# Substitutions in a minibinder against a histidine triad family protein

The target was a histidine triad (HIT) family protein.

Target sequence: MFARADCVFCAIEAGDAPAKIVARWLDAIAFTPLNPVTPGHTLVIPRVHVPDAVTDPAVTAATMHRAAGFAHEAFDHCNLITSVGEPATQTVFHLHIHVVPRTAGDGLLLPWTPQHAARYLTQD

Starting binder sequence: GPNLSSKESRKAILVAAMKAFAKYIKENGEGYDVDYLDVEEFKQFLIDNFGLSEEEADLVLNIY

Folding the sequences together gives this model.
Amino acid sequence: MFARADCVFCAIEAGDAPAKIVARWLDAIAFTPLNPVTPGHTLVIPRVHVPDAVTDPAVTAATMHRAAGFAHEAFDHCNLITSVGEPATQTVFHLHIHVVPRTAGDGLLLPWTPQHAARYLTQD
Amino acid sequence: GPNLSSKESRKAILVAAMKAFAKYIKENGEGYDVDYLDVEEFKQFLIDNFGLSEEEADLVLNIY
Repeated sequence: MFARADCVFCAIEAGDAPAKIVARWLDAIAFTPLNPVTPGHTLVIPRVHVPDAVTDPAVTAATMHRAAGFAHEAFDHCNLITSVGEPATQTVFHLHIHVVPRTAGDGLLLPWTPQHAARYLTQD
Repeated sequence: GPNLSSKESRKAILVAAMKAFAKYIKENGEGYDVDYLDVEEFKQFLIDNFGLSEEEADLVLNIY
């Protein structure tokens, strides 16, 4: 599937929307999110529009190949995360892989991180 | 506060605003510089050109 006019990531890929571009490949681009959670937080997307990581596994594999290579060169420790669907917090329906650099004690939580129920029940 | 409404409305505003901002950058930068984004300048652009409150602009900026 080629570019979609209603997709902000397609617009970034086409040069029709600005982004802090971090890397370019034949089949993918990397840029900084609007609201990064750690220094160096990066989104890696395929140039072709697919909505998520499970729709076209071959595109996902190629995109993850680029994300992993980028992370290997850039950071000692990171999470590589992609979310499928709104209940998993996906907001833009163009496949993107978060490269989230991590350092000891940075306080970012994952689903398996021990958590106090009261602290996490009041989210908007 | 204002009805900050559906995620679809916020995404539509973001796409339109990003395209408008890219044009603004190209016209005022005397060339290409869409490979950079000043988020605070973009936030002000949303407020000034799309009539958003600061709170509404923050919701748009929180999309990704």

All structures and outcomes were computed rather than measured, with each substitution's effect inferred from the predicted interface.

## 1. Mutant K26→R

Binder K26, in helix 1, hydrogen-bonded to the backbone of target G15. With K26→R, predicted binding went up, and the mutant replaced the starting design as the template for further substitutions. R26 made the same hydrogen bond. Its guanidinium group may have reached the backbone with better geometry, although the contacts alone did not explain the gain.

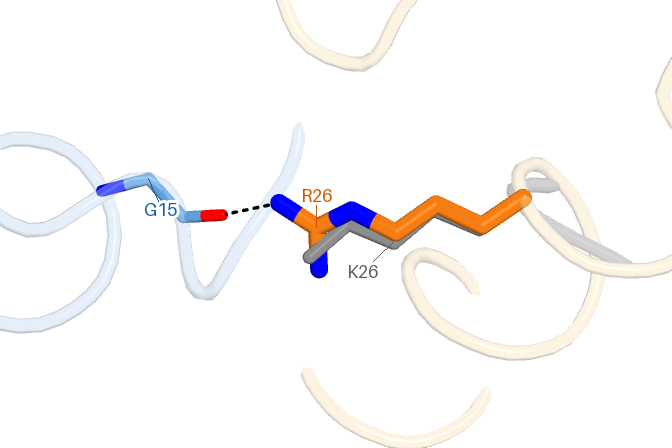
Binder K26→R is shown with target G15, with the old side chain gray, the new one orange and the target blue. In every panel, a dashed line is a polar contact in that particular model; only those that persist from model to model count as bonds in the text.

## 2. Mutant D35→Y/Y36→N

In the binder's loop, D35 lay against target I21, shared a backbone hydrogen bond with it and formed a salt bridge with target R24. Binder Y36 paired with the backbone of target A19. Predicted affinity after D35→Y/Y36→N stood above that of the template, and both substitutions were carried forward.

The salt bridge disappeared, but the other contacts survived. Binder L37 gained a backbone hydrogen bond with target A19, and binder V39 met target L34. The loop probably settled more closely against the target, though neither substitution could be credited alone.

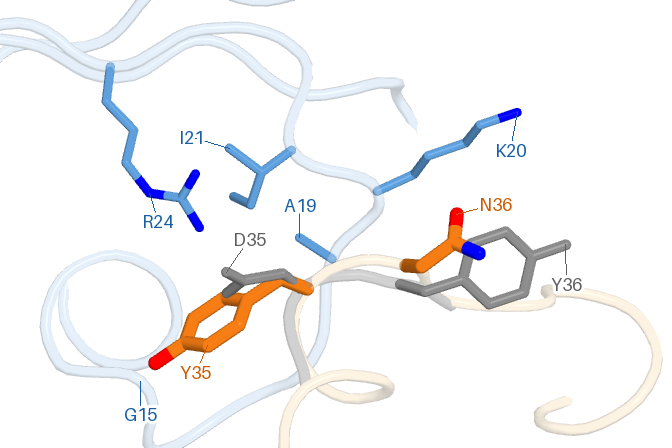
Binder D35→Y/Y36→N is shown with target G15, A19, K20, I21 and R24.

## 3. Mutant M18→A

Binder M18, in helix 1, packed against target A17, P18 and L34. Modelled binding by the M18→A mutant trailed that of the template by a wide margin. Alanine only grazed the target, and packing was also lost between binder L14 and target V8 and between binder I25 and target P18. The long, flexible methionine apparently filled a nonpolar space that a methyl group could not.

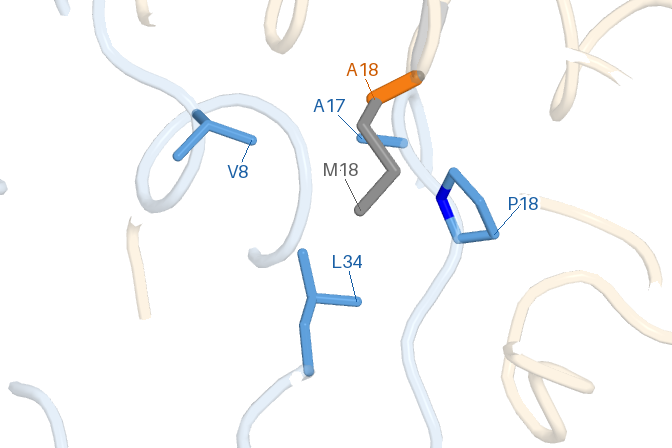
Binder M18→A is shown with target V8, A17, P18 and L34.

## 4. Mutant L14→V/R26→S

In helix 1, binder L14 contacted target V8 and L34, while binder R26 bonded to the backbone of target G15. With L14→V/R26→S, predicted binding fell sharply. V14 scarcely reached target V8, and S26 had no stable partner. Binder A22 lost target A17, although binder Y64 gained target I12. Both new side chains were shorter, so lost reach at either position could have been responsible.

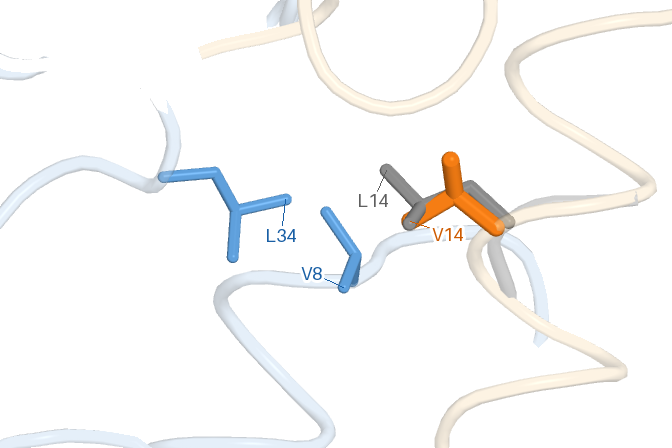
Binder L14→V is shown with target V8 and L34.

## 5. Mutant E8→Q/L61→G

Binder E8, in helix 1, had no lasting target contact, and binder L61, in helix 3, only brushed target L34 and N35. Computed affinity after E8→Q/L61→G stood far below that of the template. The mutant could not be placed reliably on the target. Glycine may have destabilized helix 3, but the loss of charge at position 8 was not tested separately.

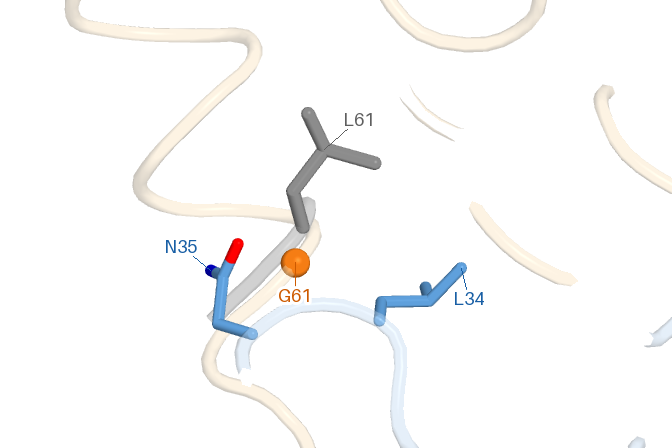
Binder L61→G is shown with target L34 and N35.

## 6. Mutant L37→F/V39→L

Binder loop residue L37 rested on target P18 and A19 and paired with the latter's backbone. Binder V39, in helix 2, touched target L34. Predicted binding by the L37→F/V39→L mutant fell well short of the template's. Both residues kept their packing partners, and F37 also reached target L34, but its backbone hydrogen bond was absent. The added bulk may have pushed the loop out of alignment.

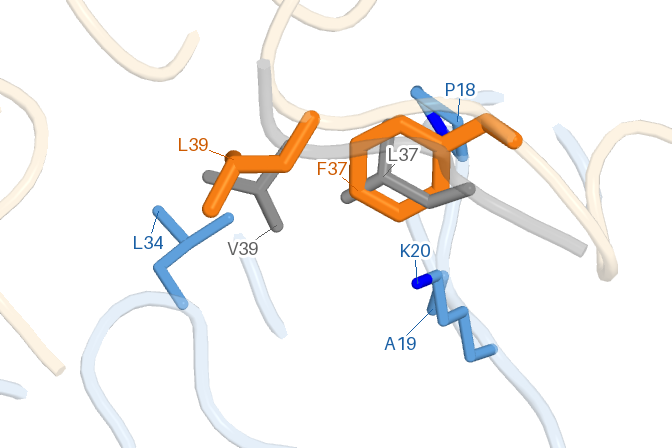
Binder L37→F/V39→L is shown with target P18, A19, K20 and L34.

## 7. Mutant A22→K

Binder A22, in helix 1, sat against target A17. With A22→K, modelled binding dropped steeply. No dependable complex was predicted, so the new contacts were unknown. An alanine in contact implies a close approach of the helix, which probably left too little room for a long, charged side chain.

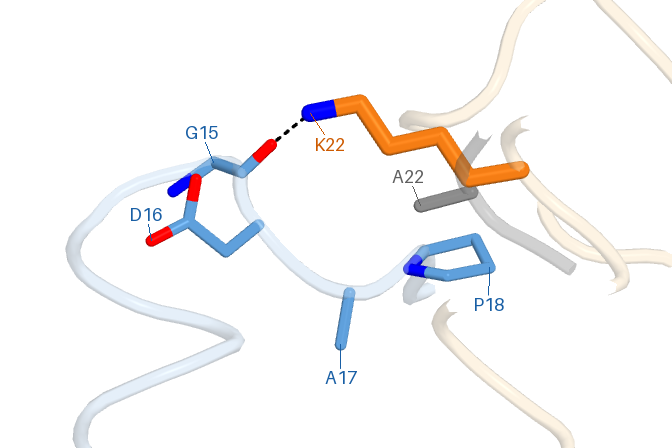
Binder A22→K is shown with target G15, D16, A17 and P18.

## 8. Mutant I13→V

Binder I13, in helix 1, made no persistent contact with the target. Predicted affinity after I13→V stood about level with that of the template, and the substitution was not kept. V13 also stayed clear of the target, which probably explained why removing one methyl group mattered little.

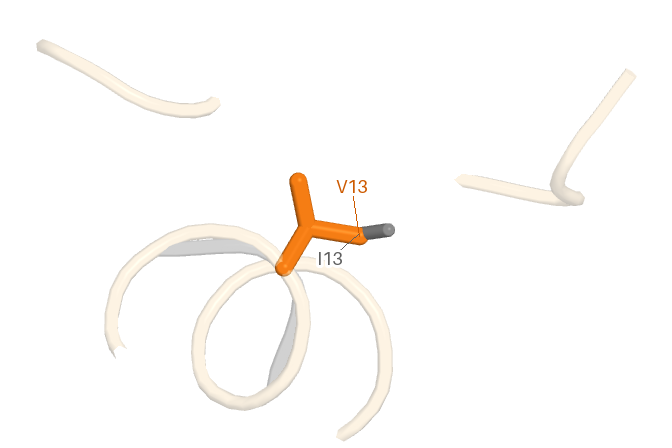
Binder I13→V is shown with no target residue near enough to be drawn.

## 9. Mutant K19→R/I63→V

Binder K19, in helix 1, hydrogen-bonded to the backbone of target A5, and binder I63, in helix 3, leaned on target T91. Computed binding by the K19→R/I63→V mutant lagged far behind that of the template. R19 kept the hydrogen bond and added a salt bridge with target D16, whereas V63 only skimmed target T91 and V92. Looser packing may have outweighed the new charge pair, though the two effects were not separated.

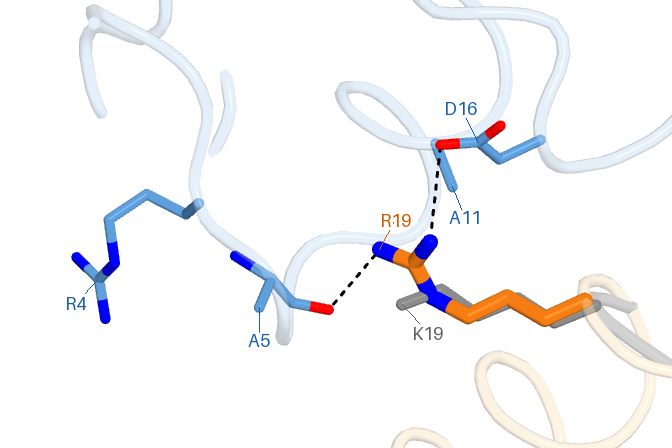
Binder K19→R is shown with target R4, A5, A11 and D16.

## 10. Mutant I25→S/Y35→F

Binder I25, in helix 1, packed against target P18, while binder Y35 met target I21 through packing and a backbone hydrogen bond. With I25→S/Y35→F, predicted binding went down greatly. The binder's position became uncertain. Serine plausibly removed nonpolar cover from the proline ring, but a cost from losing the tyrosine hydroxyl could not be excluded.

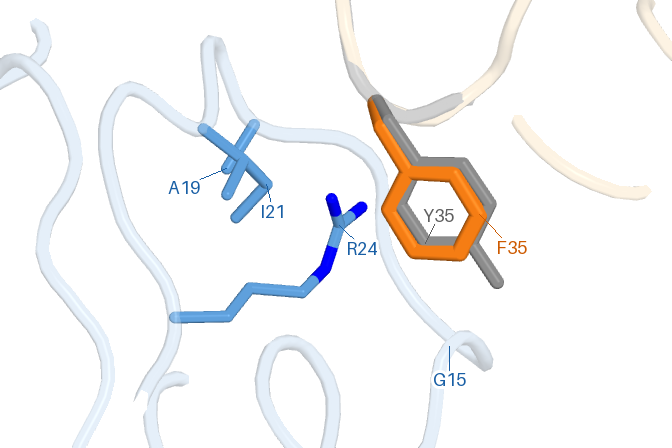
Binder Y35→F is shown with target G15, A19, I21 and R24.

## 11. Mutant R26→L/L37→Y

Binder R26 bonded to the backbone of target G15, and binder L37 held target P18 and A19. Modelled affinity after R26→L/L37→Y lay far below that of the template. No trustworthy arrangement of the two chains emerged. Leucine's side chain cannot donate a hydrogen bond, and tyrosine may have crowded the loop, so either could have contributed.

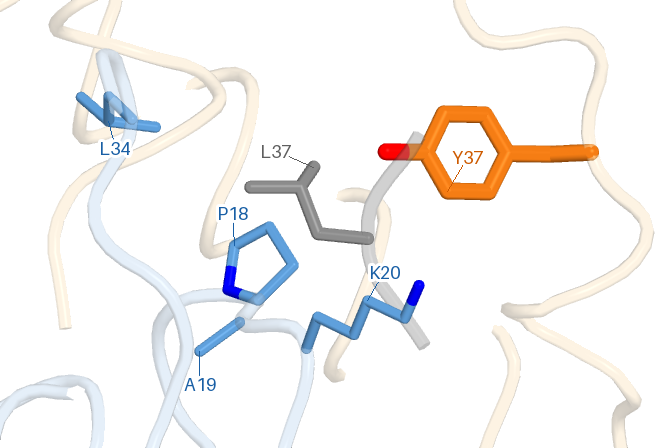
Binder L37→Y is shown with target P18, A19, K20 and L34, with the mutant laid onto the earlier design's pose.

## 12. Mutant A22→F/Y35→Q

Binder A22 touched target A17, and binder Y35 lay along target I21. Predicted binding by the A22→F/Y35→Q mutant was much weaker than the template's. The complex was too uncertain for contacts to be assigned. Like the lysine of mutant 7, phenylalanine may have been too large for position 22, although the ring at position 35 was lost at the same time.

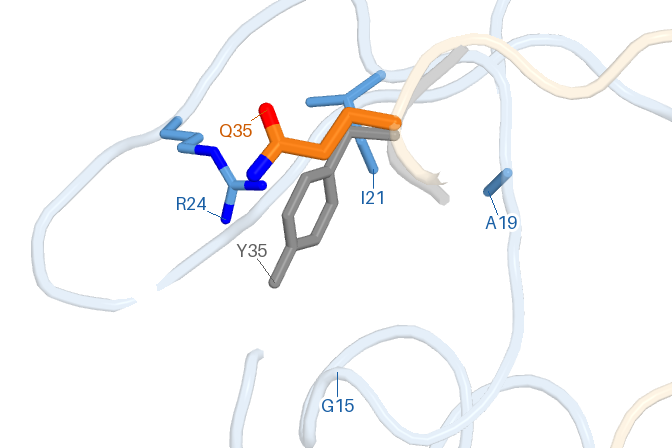
Binder Y35→Q is shown with target G15, A19, I21 and R24.

## 13. Mutant R26→K/L61→N

Binder R26 reached the backbone of target G15, while binder L61 lightly touched target L34 and N35. With R26→K/L61→N, computed binding declined sharply. K26 retained the hydrogen bond and N61 packed against target L34, but binder L14 lost target V8. The return to lysine reversed the favorable substitution of mutant 1, and asparagine, which is polar and a poor helix former, may have added to the cost.

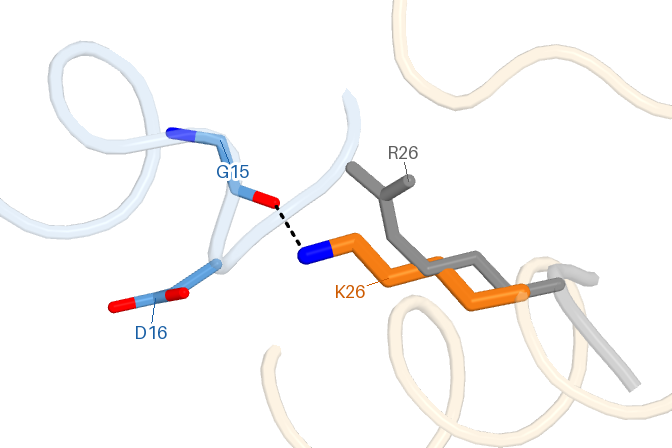
Binder R26→K is shown with target G15 and D16.

## 14. Mutant L61→N/I63→F

In helix 3, binder L61 made marginal contact with target L34 and N35, and binder I63 rested on target T91. Predicted affinity after L61→N/I63→F stood far beneath that of the template.

N61 and binder F42 both met target L34, while F63 contacted target T91 and V92 and made a backbone hydrogen bond to T91. Binder K11 exchanged its hydrogen bond to target T91 for a salt bridge with target D6, and binder L14 lost target V8 and L34. The new contacts thus seemed to come at the expense of helix 1. Every mutant lacking L61 had fared poorly, though always alongside a second substitution.

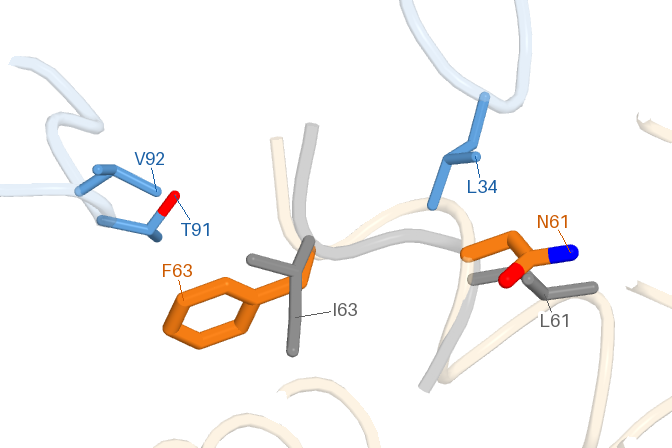
Binder L61→N/I63→F is shown with target L34, T91 and V92.

## 15. Mutant Y35→K/N62→Q

Binder Y35 paired with and packed against target I21, and binder N62, in helix 3, hydrogen-bonded to target N35. Modelled binding by the Y35→K/N62→Q mutant trailed far behind that of the template. K35 kept both contacts but also lay against target R24, and Q62 hardly reached target N35. Repulsion between the two positive side chains was a likely contributor, although it was not isolated.

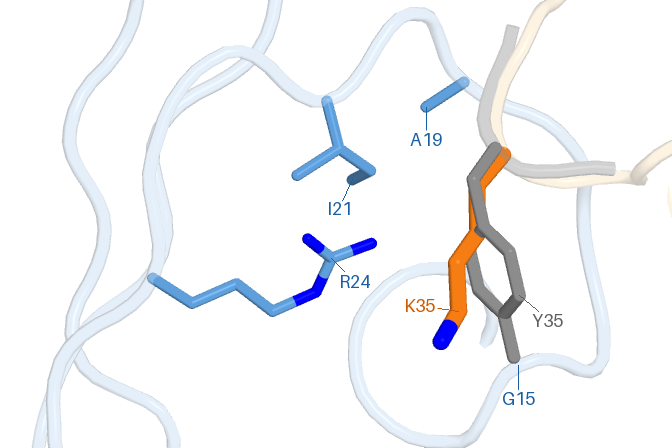
Binder Y35→K is shown with target G15, A19, I21 and R24.

## 16. Mutant L37→Y

Binder L37 covered target P18 and A19 and bonded to the latter's backbone. With L37→Y alone, predicted binding fell steeply. Y37 touched target P18, A19 and K20, but neither it nor binder N36 kept a backbone hydrogen bond with target A19. Binder I25 and V39 also lost target P18 and L34, respectively. Together with mutants 6 and 11, this suggested that an aromatic ring here disrupted the loop's backbone pairing.

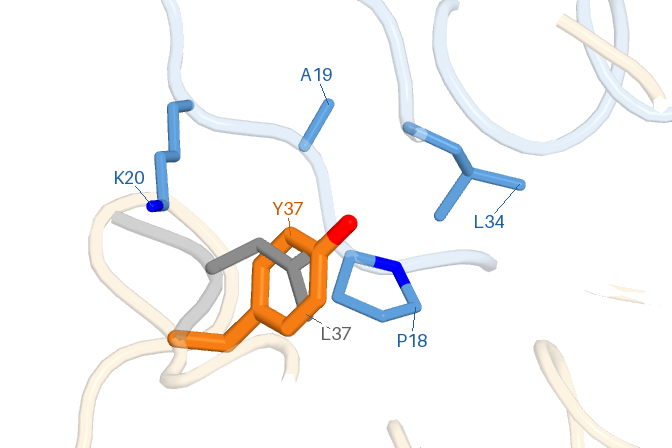
Binder L37→Y is shown with target P18, A19, K20 and L34.

## 17. Mutant V15→L/N62→S

Binder V15, in helix 1, contacted target V8, and binder N62 hydrogen-bonded to target N35. Computed affinity after V15→L/N62→S stood above that of the template, and this mutant became the new template.

L15 spanned target D6 and V8, while S62 only brushed target N35. Binder L14 lost target V8, and binder K19 lost its hydrogen bond to target A5. Leucine's longer reach may have more than offset these losses, but neither substitution was tested alone.

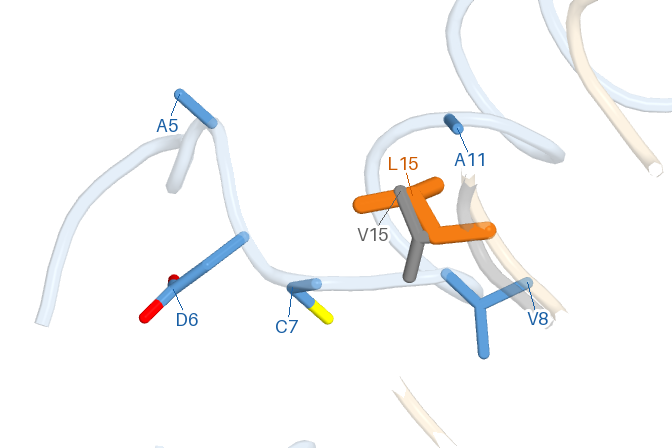
Binder V15→L is shown with target A5, D6, C7, V8 and A11.

## 18. Mutant M18→A/V34→I

Binder M18 lay among target A17, P18 and L34. Binder loop residue V34 touched target P18 and paired with the backbone of target A19. Predicted binding by the M18→A/V34→I mutant fell far short of the template's. No reliable binding mode was found. Because M18→A had been very costly by itself, the missing methionine was the likelier cause.

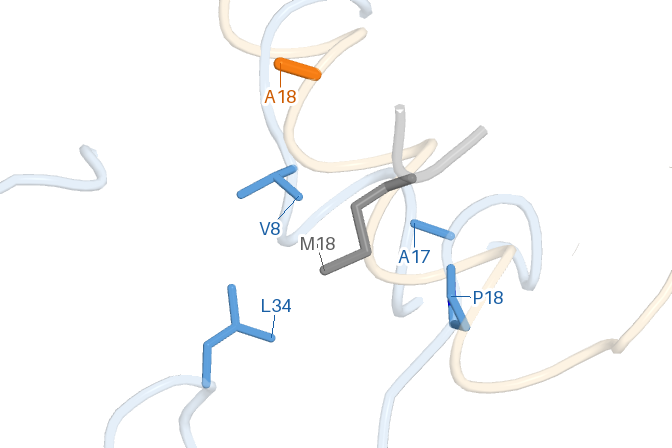
Binder M18→A is shown with target V8, A17, P18 and L34, with the mutant superimposed on the earlier design's pose.

## 19. Mutant V34→I/E41→D

Binder V34 met target P18 and the backbone of target A19, whereas binder E41, in helix 2, had no consistent target partner. With V34→I/E41→D, modelled binding stayed about the same, and the template was retained. I34 preserved both contacts, D41 remained off the interface, and binder F21 gained contact with target P18. Position 34 apparently tolerated an extra methyl group, which supported the reading of mutant 18.

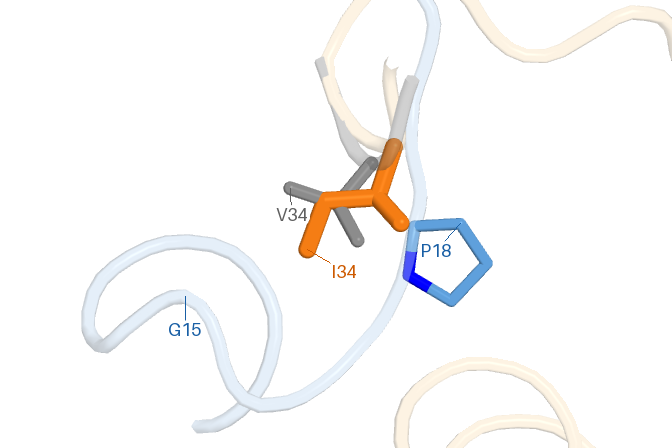
Binder V34→I is shown with target G15 and P18.

## Final design and the target's preferences

The best design was mutant 17, which carried V15→L/K26→R/D35→Y/Y36→N/N62→S relative to the start. Its predicted binding far surpassed that of the starting design, and its interface was modelled with confidence.

Final binder sequence: GPNLSSKESRKAILLAAMKAFAKYIRENGEGYDVYNLDVEEFKQFLIDNFGLSEEEADLVLSIY

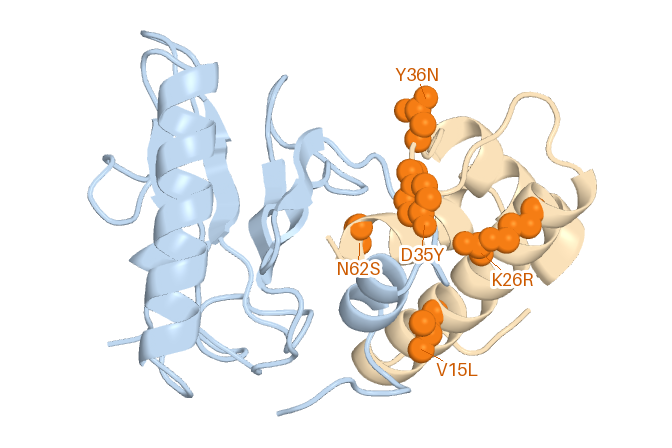
The whole final complex is shown with the target pale blue, the binder pale orange and the side chains that differ from the start as orange spheres.

The predictions favored a nonpolar face on binder helix 1 against target V8, A17, P18 and L34. Single substitutions supported a long methionine at binder position 18, a small alanine at 22, and arginine over lysine at 26 for the backbone of target G15. Paired substitutions pointed, less firmly, to leucines at 14 and 15 and isoleucine at 25.

In the binder's loop, the predictions favored backbone pairing of positions 34 to 37 with target A19 and I21. This went with valine or isoleucine at 34, tyrosine at 35, asparagine at 36 and, most clearly, leucine at 37, with binder V39 resting on target L34. Binder K11 and I63 held target T91. Binder Y64 packed against target V8, F9, F31, P33, L34 and L43, but neither it nor K11 was varied.

The predictions argued against shortening binder M18, enlarging A22 or placing an aromatic ring at 37. With less certainty, they also disfavored a positive charge facing target R24, glycine or asparagine at binder position 61, and resizing I63. Added salt bridges and contacts did not ensure better predicted binding, and the favored designs all kept both the packing around target P18 and the loop's backbone hydrogen bonds.